Target, a thioredoxin-like fold domain-containing protein from Paenibacillaceae: MLIEVVTAGPGCSICEKALKAVSQVALEYPQIETQELHVVDQFERLQELGIFSAGAILINRKVEFTSLPSLSKLRERVQDLLNT

Starting binder, a nanobody numbered sequentially along its chain: QVQLQESGGGLVQAGGSLRLSCAASGTGYRIWTMGWYRQAPGKERELVASIDLDGSTIYADSVKGRFTISRDNAKNTVYLQMNSLKPEDTAVYYCAVVASPIPGPYNLYRYWGQGTQVTVSS

Computed backbone of the complex, before any changes:
């Protein structure tokens, strides 16, 4: 399972909150891999996906959260996807 | 890179207690989540407990009420207090962390300790 986190660079408080939540599920599920999607480096892809904010989360290359979810929502979605 | 050093494993009688420690070392990383896995012979590695930067914890159902995870953020050290130990708790215990580089991309990396043996005799 790949979790991609949309980031805006240093000093991004929403990015840090997203990484904290994703780090918890990444420890819980060893099959999870993570990757940063920086808004500058991934501009064309993010524009095609309709994503314009840091803290958005993709799972298995699909947009799952367009803004920062709670840890419980993130965990619930990860668990649901791992059961399919 | 992050390096993990576990300590505190050993042989103990059923009903006894052990305290595991794991120190994370390495410059240029932020340690987000720390935790413990265990692997018994012939079984898959399983999560025992985890703790995030804010102290939020998760426990496996089999250890709830018996094990307590804690961390010292100043020392980047995670602890597992194991009470009321059972023979079924016999396993190699692995420290695990999720960290990101500083400065650098916000990629998250998982690191594993070498493992420490816990043996609970009946």
């Amino acid at each position: 399972m790949l979790i991609e986190v949309v980031t805006a660079g240093p000093g991004c408080s929403i990015c840090e909150k997203a990484l904290k939540a994703v780090s918890q599920v990444a420890l819980e599920y060893p099959q999870i891999e993570t990757q940063e999607l920086h808004v500058v480096d991934q501009f064309e892809r993010l524009q095609e996906l309709g994503i314009f904010s840091a803290g958005a989360i993709l799972i298995n290359r699909k947009v799952e959260f367009t803004s920062l979810p709670s840890l419980s929502k993130l965990r619930e979605r990860v668990q649901d996807l791992l059961n399919t | 890179q992050v390096q993990l050093q576990e300590s505190g494993g050993g042989l103990v009688q059923a009903g006894g207690s052990l305290r595991l420690s794991c120190a994370a070392s390495g410059t240029g990383y932020r340690i987000w989540t720390m935790g413990w896995y265990r692997q018994a012979p012939g079984k898959e590695r399983e999560l025992v407990a985890s703790i995030d930067l804010d102290g939020s914890t998760i426990y496996a159902d089999s250890v709830k009420g018996r094990f307590t995870i804690s961390r010292d953020n100043a020392k980047n050290t995670v602890y597992l207090q194991m009470n009321s130990l059972k023979p079924e708790d016999t396993a190699v215990y692995y420290c695990a962390v999720v960290a990101s580089p500083i400065p650098g991309p916000y990629n998250l990396y998982r690191y594993w300790g070498q493992g420490t043996q816990v043996t609970v005799s009946s």

The site centers on a target helix bearing E16, L19, K20, V22, S23, Q24, A26, L27 and E28. It continues through a loop at Y29 and P30 into a strand that includes I32, T34 and E36. The binder meets it with its three CDR loops and part of its framework.

All structures and effects here come from computer predictions, with nothing measured in the laboratory. Each candidate is made from, and compared with, the template, meaning the best design so far.

What does R110->Y do to the starting design? The binder's R110, in CDR3, hydrogen-bonds to the backbone of target A26, P30 and I32 and rests against P30.

Prediction: The mutation is expected to hurt greatly, and the candidate has no reliable modelled pose. Arginine can offer hydrogen bonds to several backbone carbonyls at once, which a rigid, uncharged ring with a single hydroxyl probably cannot match.

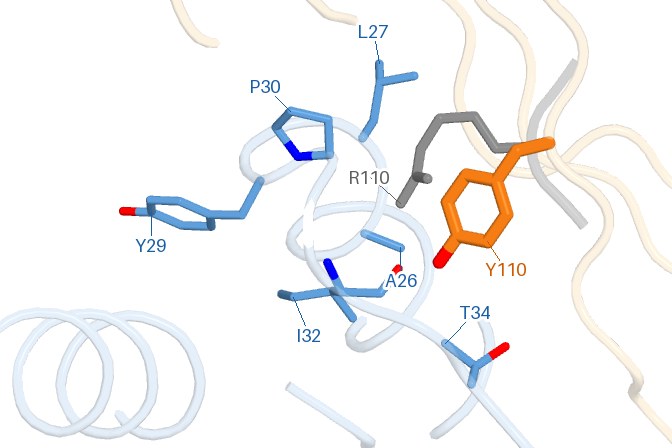
R110->Y is overlaid on the template's pose near target A26, P30 and I32, with the old side chain gray, the new one orange and target residues blue. In every panel, a dashed line is a polar contact in that particular model; the text follows the consensus of the predictions, so the two can differ.

In CDR1, the binder's R30 forms a salt bridge with target E16. How does R30->N fare?

Prediction: A large drop in binding is expected, and the binder can no longer be placed with confidence. Asparagine is shorter and neutral, so the likely cause is loss of the charge pair at this end of the helix.

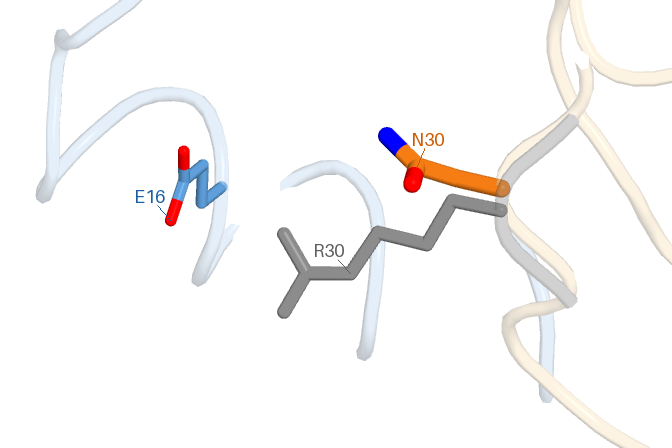
R30->N is shown with target E16.

The binder's D52, in CDR2, only grazes target Q24. What follows from D52->E?

Prediction: This is expected to hurt severely. E52 keeps the negative charge and now packs against Q24, so the contacts alone do not explain the loss. The longer side chain may fit poorly between CDR2 and the helix.

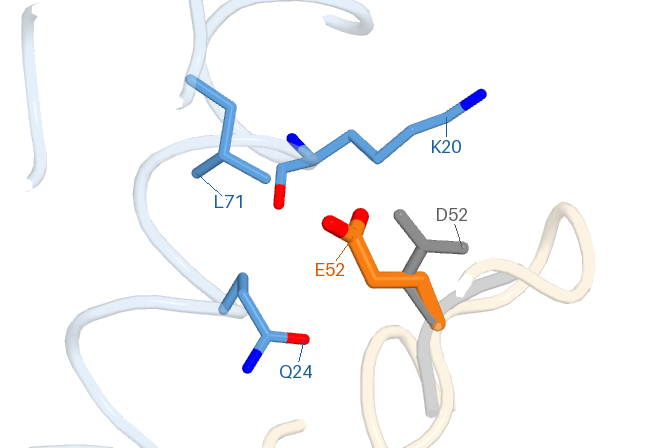
D52->E is shown with target K20, Q24 and L71.

What is the effect of L108->W in CDR3? The binder's L108 lies against target L19, V22, S23 and T34, and its backbone hydrogen-bonds to T34.

Prediction: Expect it to hurt badly, with no dependable pose emerging. Leucine occupies a largely nonpolar patch between helix and strand. Tryptophan is also hydrophobic, but is probably too bulky to sit there while the backbone stays close to T34.

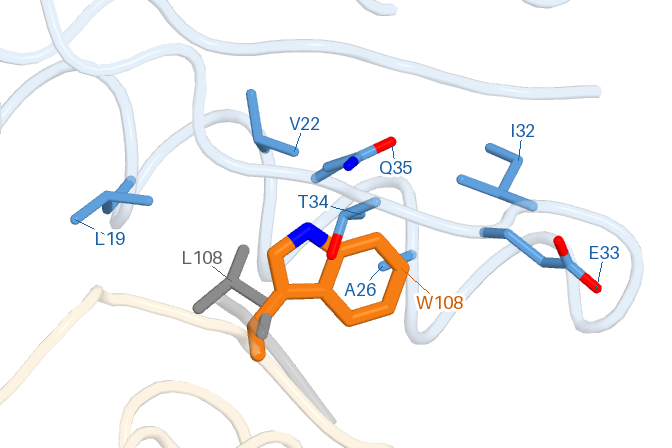
L108->W is overlaid on the template's pose near target L19, V22 and T34.

How does R110->L compare with the template, whose arginine bonds to the backbone of target A26, P30 and I32?

Prediction: Leucine is expected to hurt greatly, and the complex has no convincing arrangement. It could in principle pack against P30, but its side chain cannot donate hydrogen bonds. This suggests that nonpolar contact is not enough here.

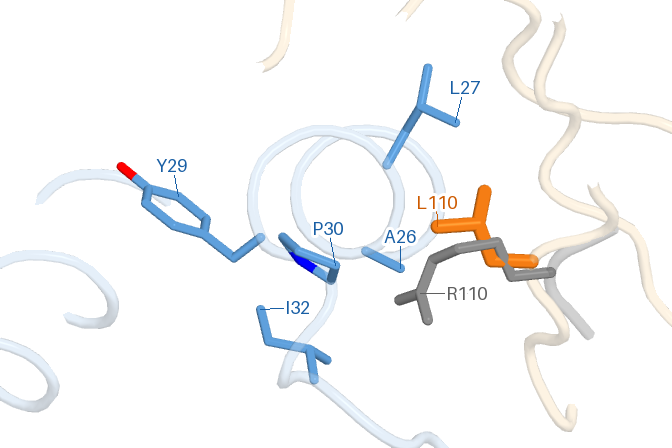
R110->L is overlaid on the template's pose near target A26, P30 and I32.

And what of R110->K, replacing the same arginine that rests on target P30 and bonds to the backbone around it?

Prediction: Little change is expected, and the template keeps arginine. K110 hydrogen-bonds to the backbone of target A26, Y29, P30 and I32, although the packing on P30 goes, as does the contact between binder V98 and target A26. What lysine and arginine share seems to be what matters: a long, flexible chain with a positive, hydrogen-donating tip, suited to the carbonyls exposed where a helix ends.

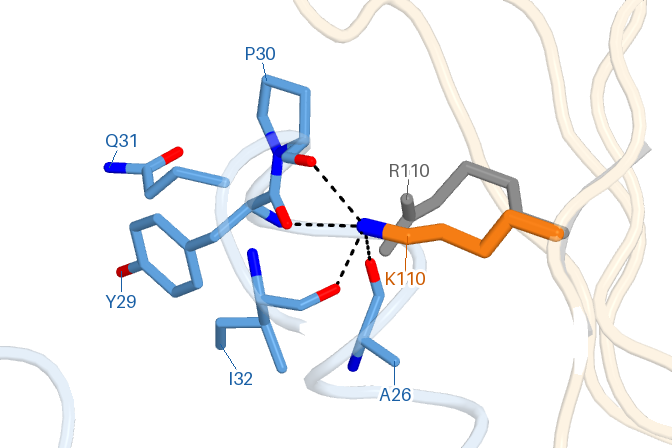
R110->K is shown with target A26, Y29, P30 and I32.

The binder's T33, in CDR1, hydrogen-bonds to target S23 and packs against S23, Q24 and L27. What happens with T33->N?

Prediction: The mutation is expected to hurt. N33 touches the same residues, but its hydrogen bond goes to Q24 instead of S23. Elsewhere, binder D52 gains a salt bridge with target K20 and binder W112 meets target P30, while binder V98 loses A26. The gains do not compensate, perhaps because a small hydroxyl bonded to S23 suits this spot better than a larger amide.

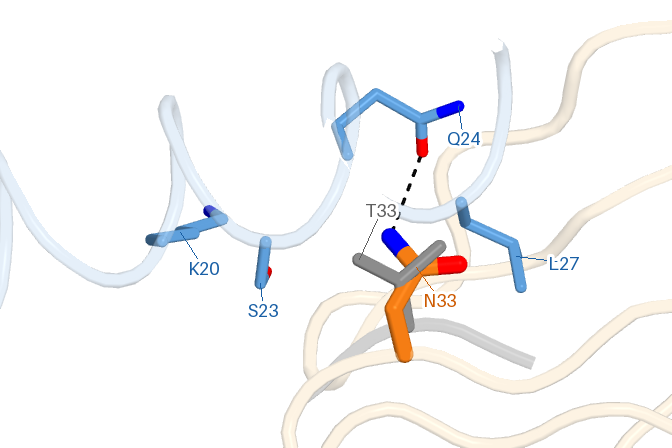
T33->N is shown with target S23, Q24 and L27.

At the base of CDR3, the binder's A96 makes only glancing contact with target L27. What does A96->F bring?

Prediction: It is expected to hurt a great deal, leaving the binder's position uncertain. A light contact need not mean there is room to fill. The phenyl ring probably crowds L27 or the binder's own neighboring side chains.

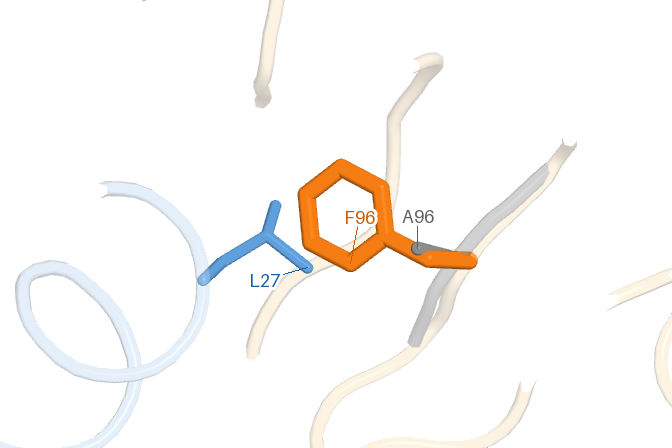
A96->F is overlaid on the template's pose near target L27.

Also in CDR3, the binder's V98 sits against target S23, A26 and L27. How does V98->I fare?

Prediction: This mutation is expected to help, and the candidate becomes the template. I98 touches the same target residues, while binder Y106 loses its contact with target G9. With no new partner to explain the gain, a plausible reading is that the added carbon fills the space over A26 and L27 more snugly while keeping valine's branched shape.

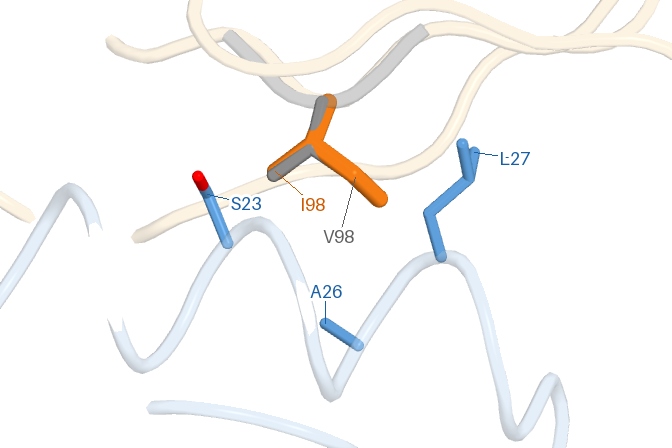
V98->I is shown with target S23, A26 and L27.

With I98 in place, what is the effect of I58->E? The binder's I58, in CDR2, packs against target Q24 and E28.

Prediction: The change is expected to help, so E58 joins I98 in the template. Glutamate gives up isoleucine's contacts and forms a salt bridge with R75, on another helix of the target. Binder S50 also stops touching target L27. The charge pair probably uses this polar edge of the site better than a hydrophobic side chain does.

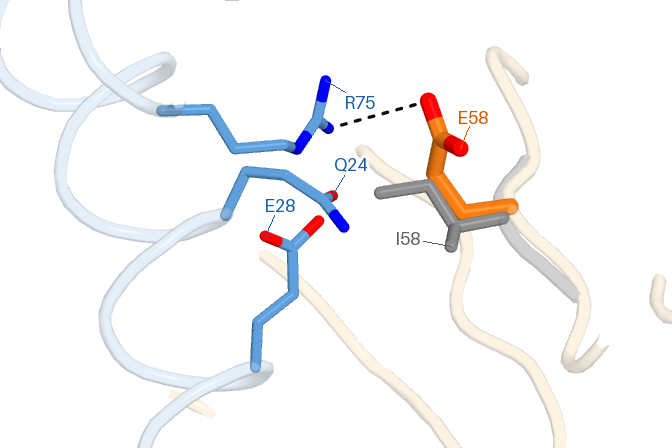
I58->E is shown with target Q24, E28 and R75.

The binder's M34, in CDR1, just brushes target L27. What comes of M34->V?

Prediction: Valine is expected to hurt, and M34 stays. V34 is just as marginal a contact for L27. Binder L47 gains packing on L27, but binder Y37 loses its hydrogen bond to the backbone of target E28. This position usually points into a nanobody's core, so a shorter residue may act indirectly, by shifting the binding face.

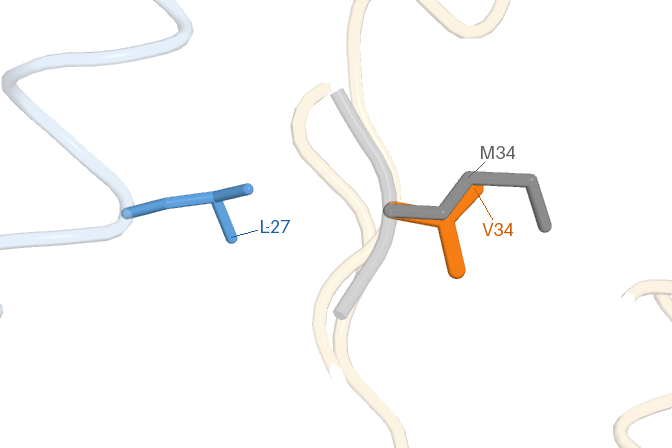
M34->V is shown with target L27.

What about L53->I in CDR2, where the binder's leucine has no consistent contact with the target?

Prediction: Binding is expected to stay about the same, and the mutation is not carried forward. I53 packs against target K20, and binder Y106 regains target G9. These additions apparently contribute little, perhaps because K20 is flexible and already engaged by binder W32 and D54.

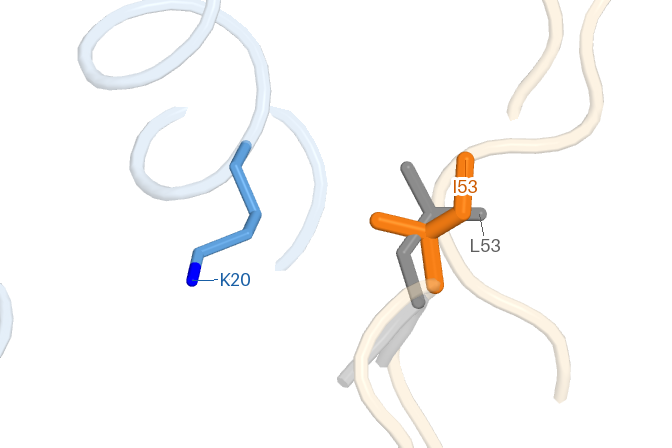
L53->I is shown with target K20.

The binder's P103, in CDR3, makes no lasting contact with the target. How does P103->G compare?

Prediction: No real difference is expected, so the template is unchanged. G103 also stays clear of the target. Exchanging proline for glycine frees the backbone, but the interface does not seem to depend on stiffness at this point in the loop.

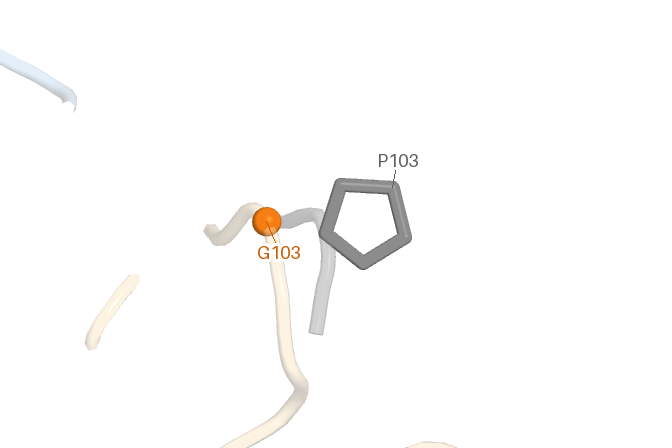
P103->G is shown with no target residue close enough to be drawn.

What does D52->E do in the template that carries I98 and E58? Here the binder's D52 lightly touches target K20 and Q24.

Prediction: It is again expected to hurt, though less severely than in the starting design, and D52 stays. E52 packs against Q24 and no longer brushes K20. Losing in both backgrounds suggests that the shorter acid fits better, although the contacts give no clear reason.

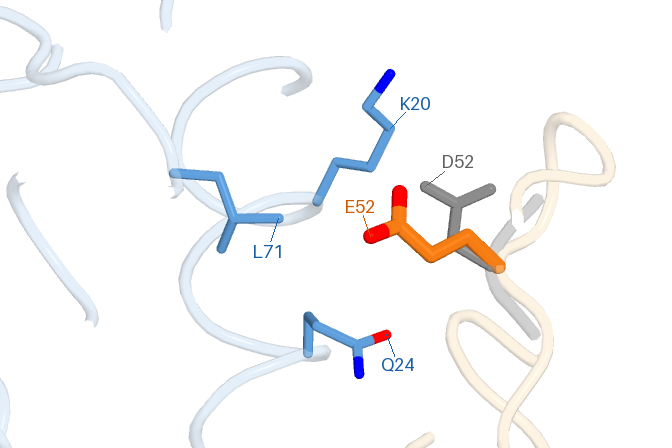
D52->E is shown with target K20, Q24 and L71.

In the current template, the binder's R110 bonds to the backbone of target A26, Y29, P30 and I32 and lies against P30. What follows from R110->I?

Prediction: Isoleucine is expected to hurt greatly, and no trustworthy pose is found. Like leucine, it has no side-chain donor for the backbone carbonyls. Of the replacements tried here only lysine is tolerated, which points to a need for reach and positive charge.

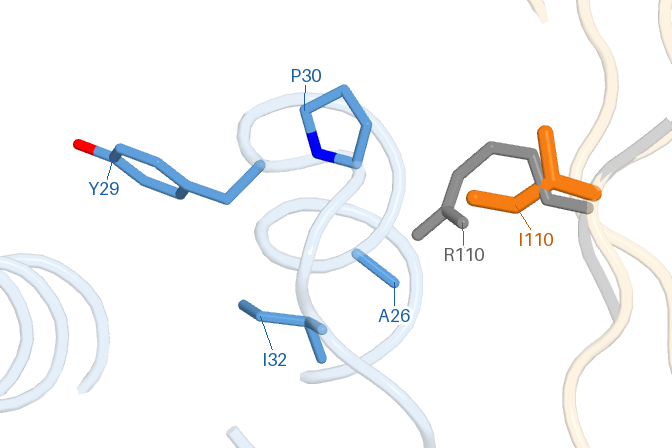
R110->I is overlaid on the template's pose near target A26, Y29, P30 and I32.

How does T33->S fare, given that the binder's threonine hydrogen-bonds to target S23 and touches S23, Q24 and L27?

Prediction: The expected effect is neutral, and T33 is retained. S33 keeps those contacts and adds hydrogen bonds to target Q24, including its backbone. Binder S50 gains a hydrogen bond to target E28, and the backbone of binder D52 gains one to Q24, yet there is no net benefit. Serine and threonine both bond to S23, whereas asparagine does not, so the hydroxyl seems more important than threonine's methyl group.

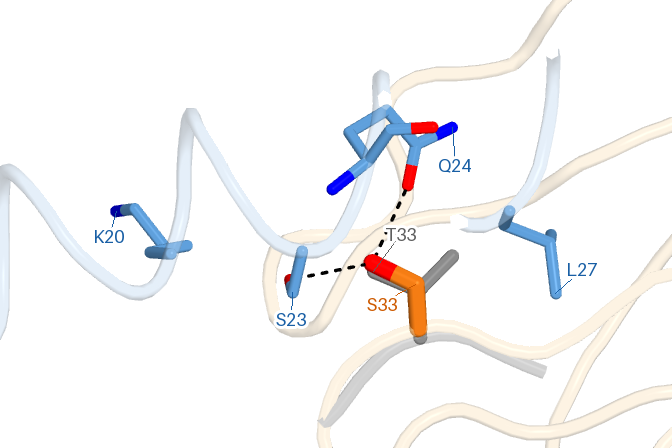
T33->S is shown with target S23, Q24 and L27.

The binder's P105, in CDR3, has only slight contact with target E36. What is the effect of P105->G?

Prediction: This is expected neither to help nor to hurt, and proline stays. G105 still only skims E36. Binder Y106 picks up target C15, while binder L108 loses its packing on target T34, so small adjustments of the loop may cancel out.

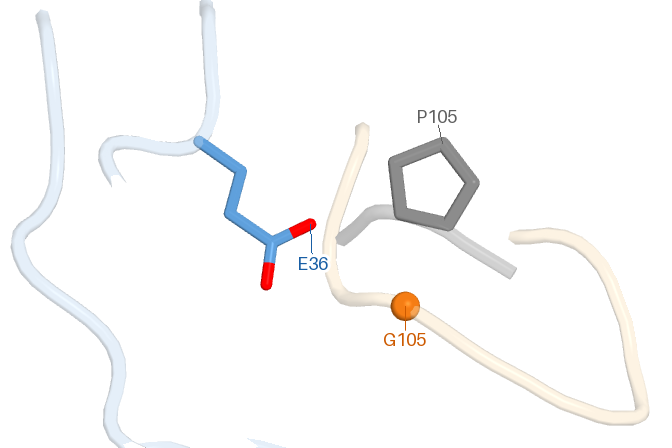
P105->G is shown with target E36.

The best design overall carries I58->E/V98->I. It has a confidently modelled interface and is expected to bind far better than the starting nanobody.

Final sequence: QVQLQESGGGLVQAGGSLRLSCAASGTGYRIWTMGWYRQAPGKERELVASIDLDGSTEYADSVKGRFTISRDNAKNTVYLQMNSLKPEDTAVYYCAVIASPIPGPYNLYRYWGQGTQVTVSS

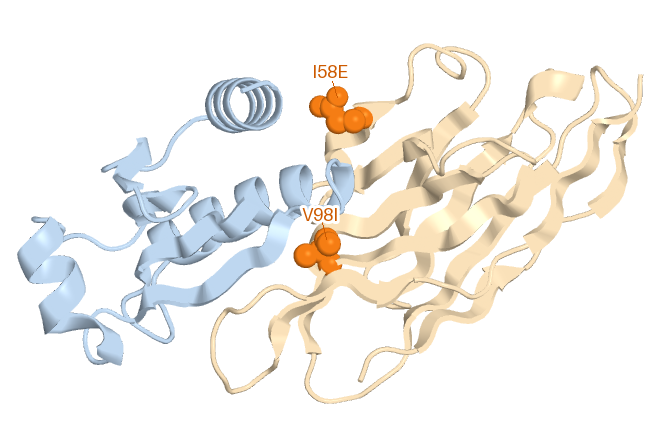
The whole final complex is shown with the target pale blue, the binder pale orange and the side chains of E58 and I98 as orange spheres.

For this target, the predictions favor a closely fitted nonpolar center surrounded by well-placed charges. Binder position 110 needs arginine or lysine to reach the target backbone at A26, Y29, P30 and I32. Arginine is favored at binder position 30, opposite target E16, and glutamate at 58, opposite target R75. In the center, the predictions favor isoleucine at binder position 98 over target A26 and L27, leucine at 108 against target L19 and V22, and threonine or serine at 33 to bond with target S23.

Other binder contacts persist but were never varied, so their best side chains are unknown. These include W32 along the helix, D54 with target K20, Y37 with the backbone of target L27 and E28, and Y106 and N107 with target E36.

On the binder, the predictions argue against large rings at 96 and 108, uncharged residues at 110, asparagine at 30 or 33, glutamate at 52 and valine at 34. The mutations tried at 53, 103 and 105 make little difference. Extra contacts alone do not bring stronger predicted binding, and the gains come from refining the fit at the center and pairing a charge at the edge.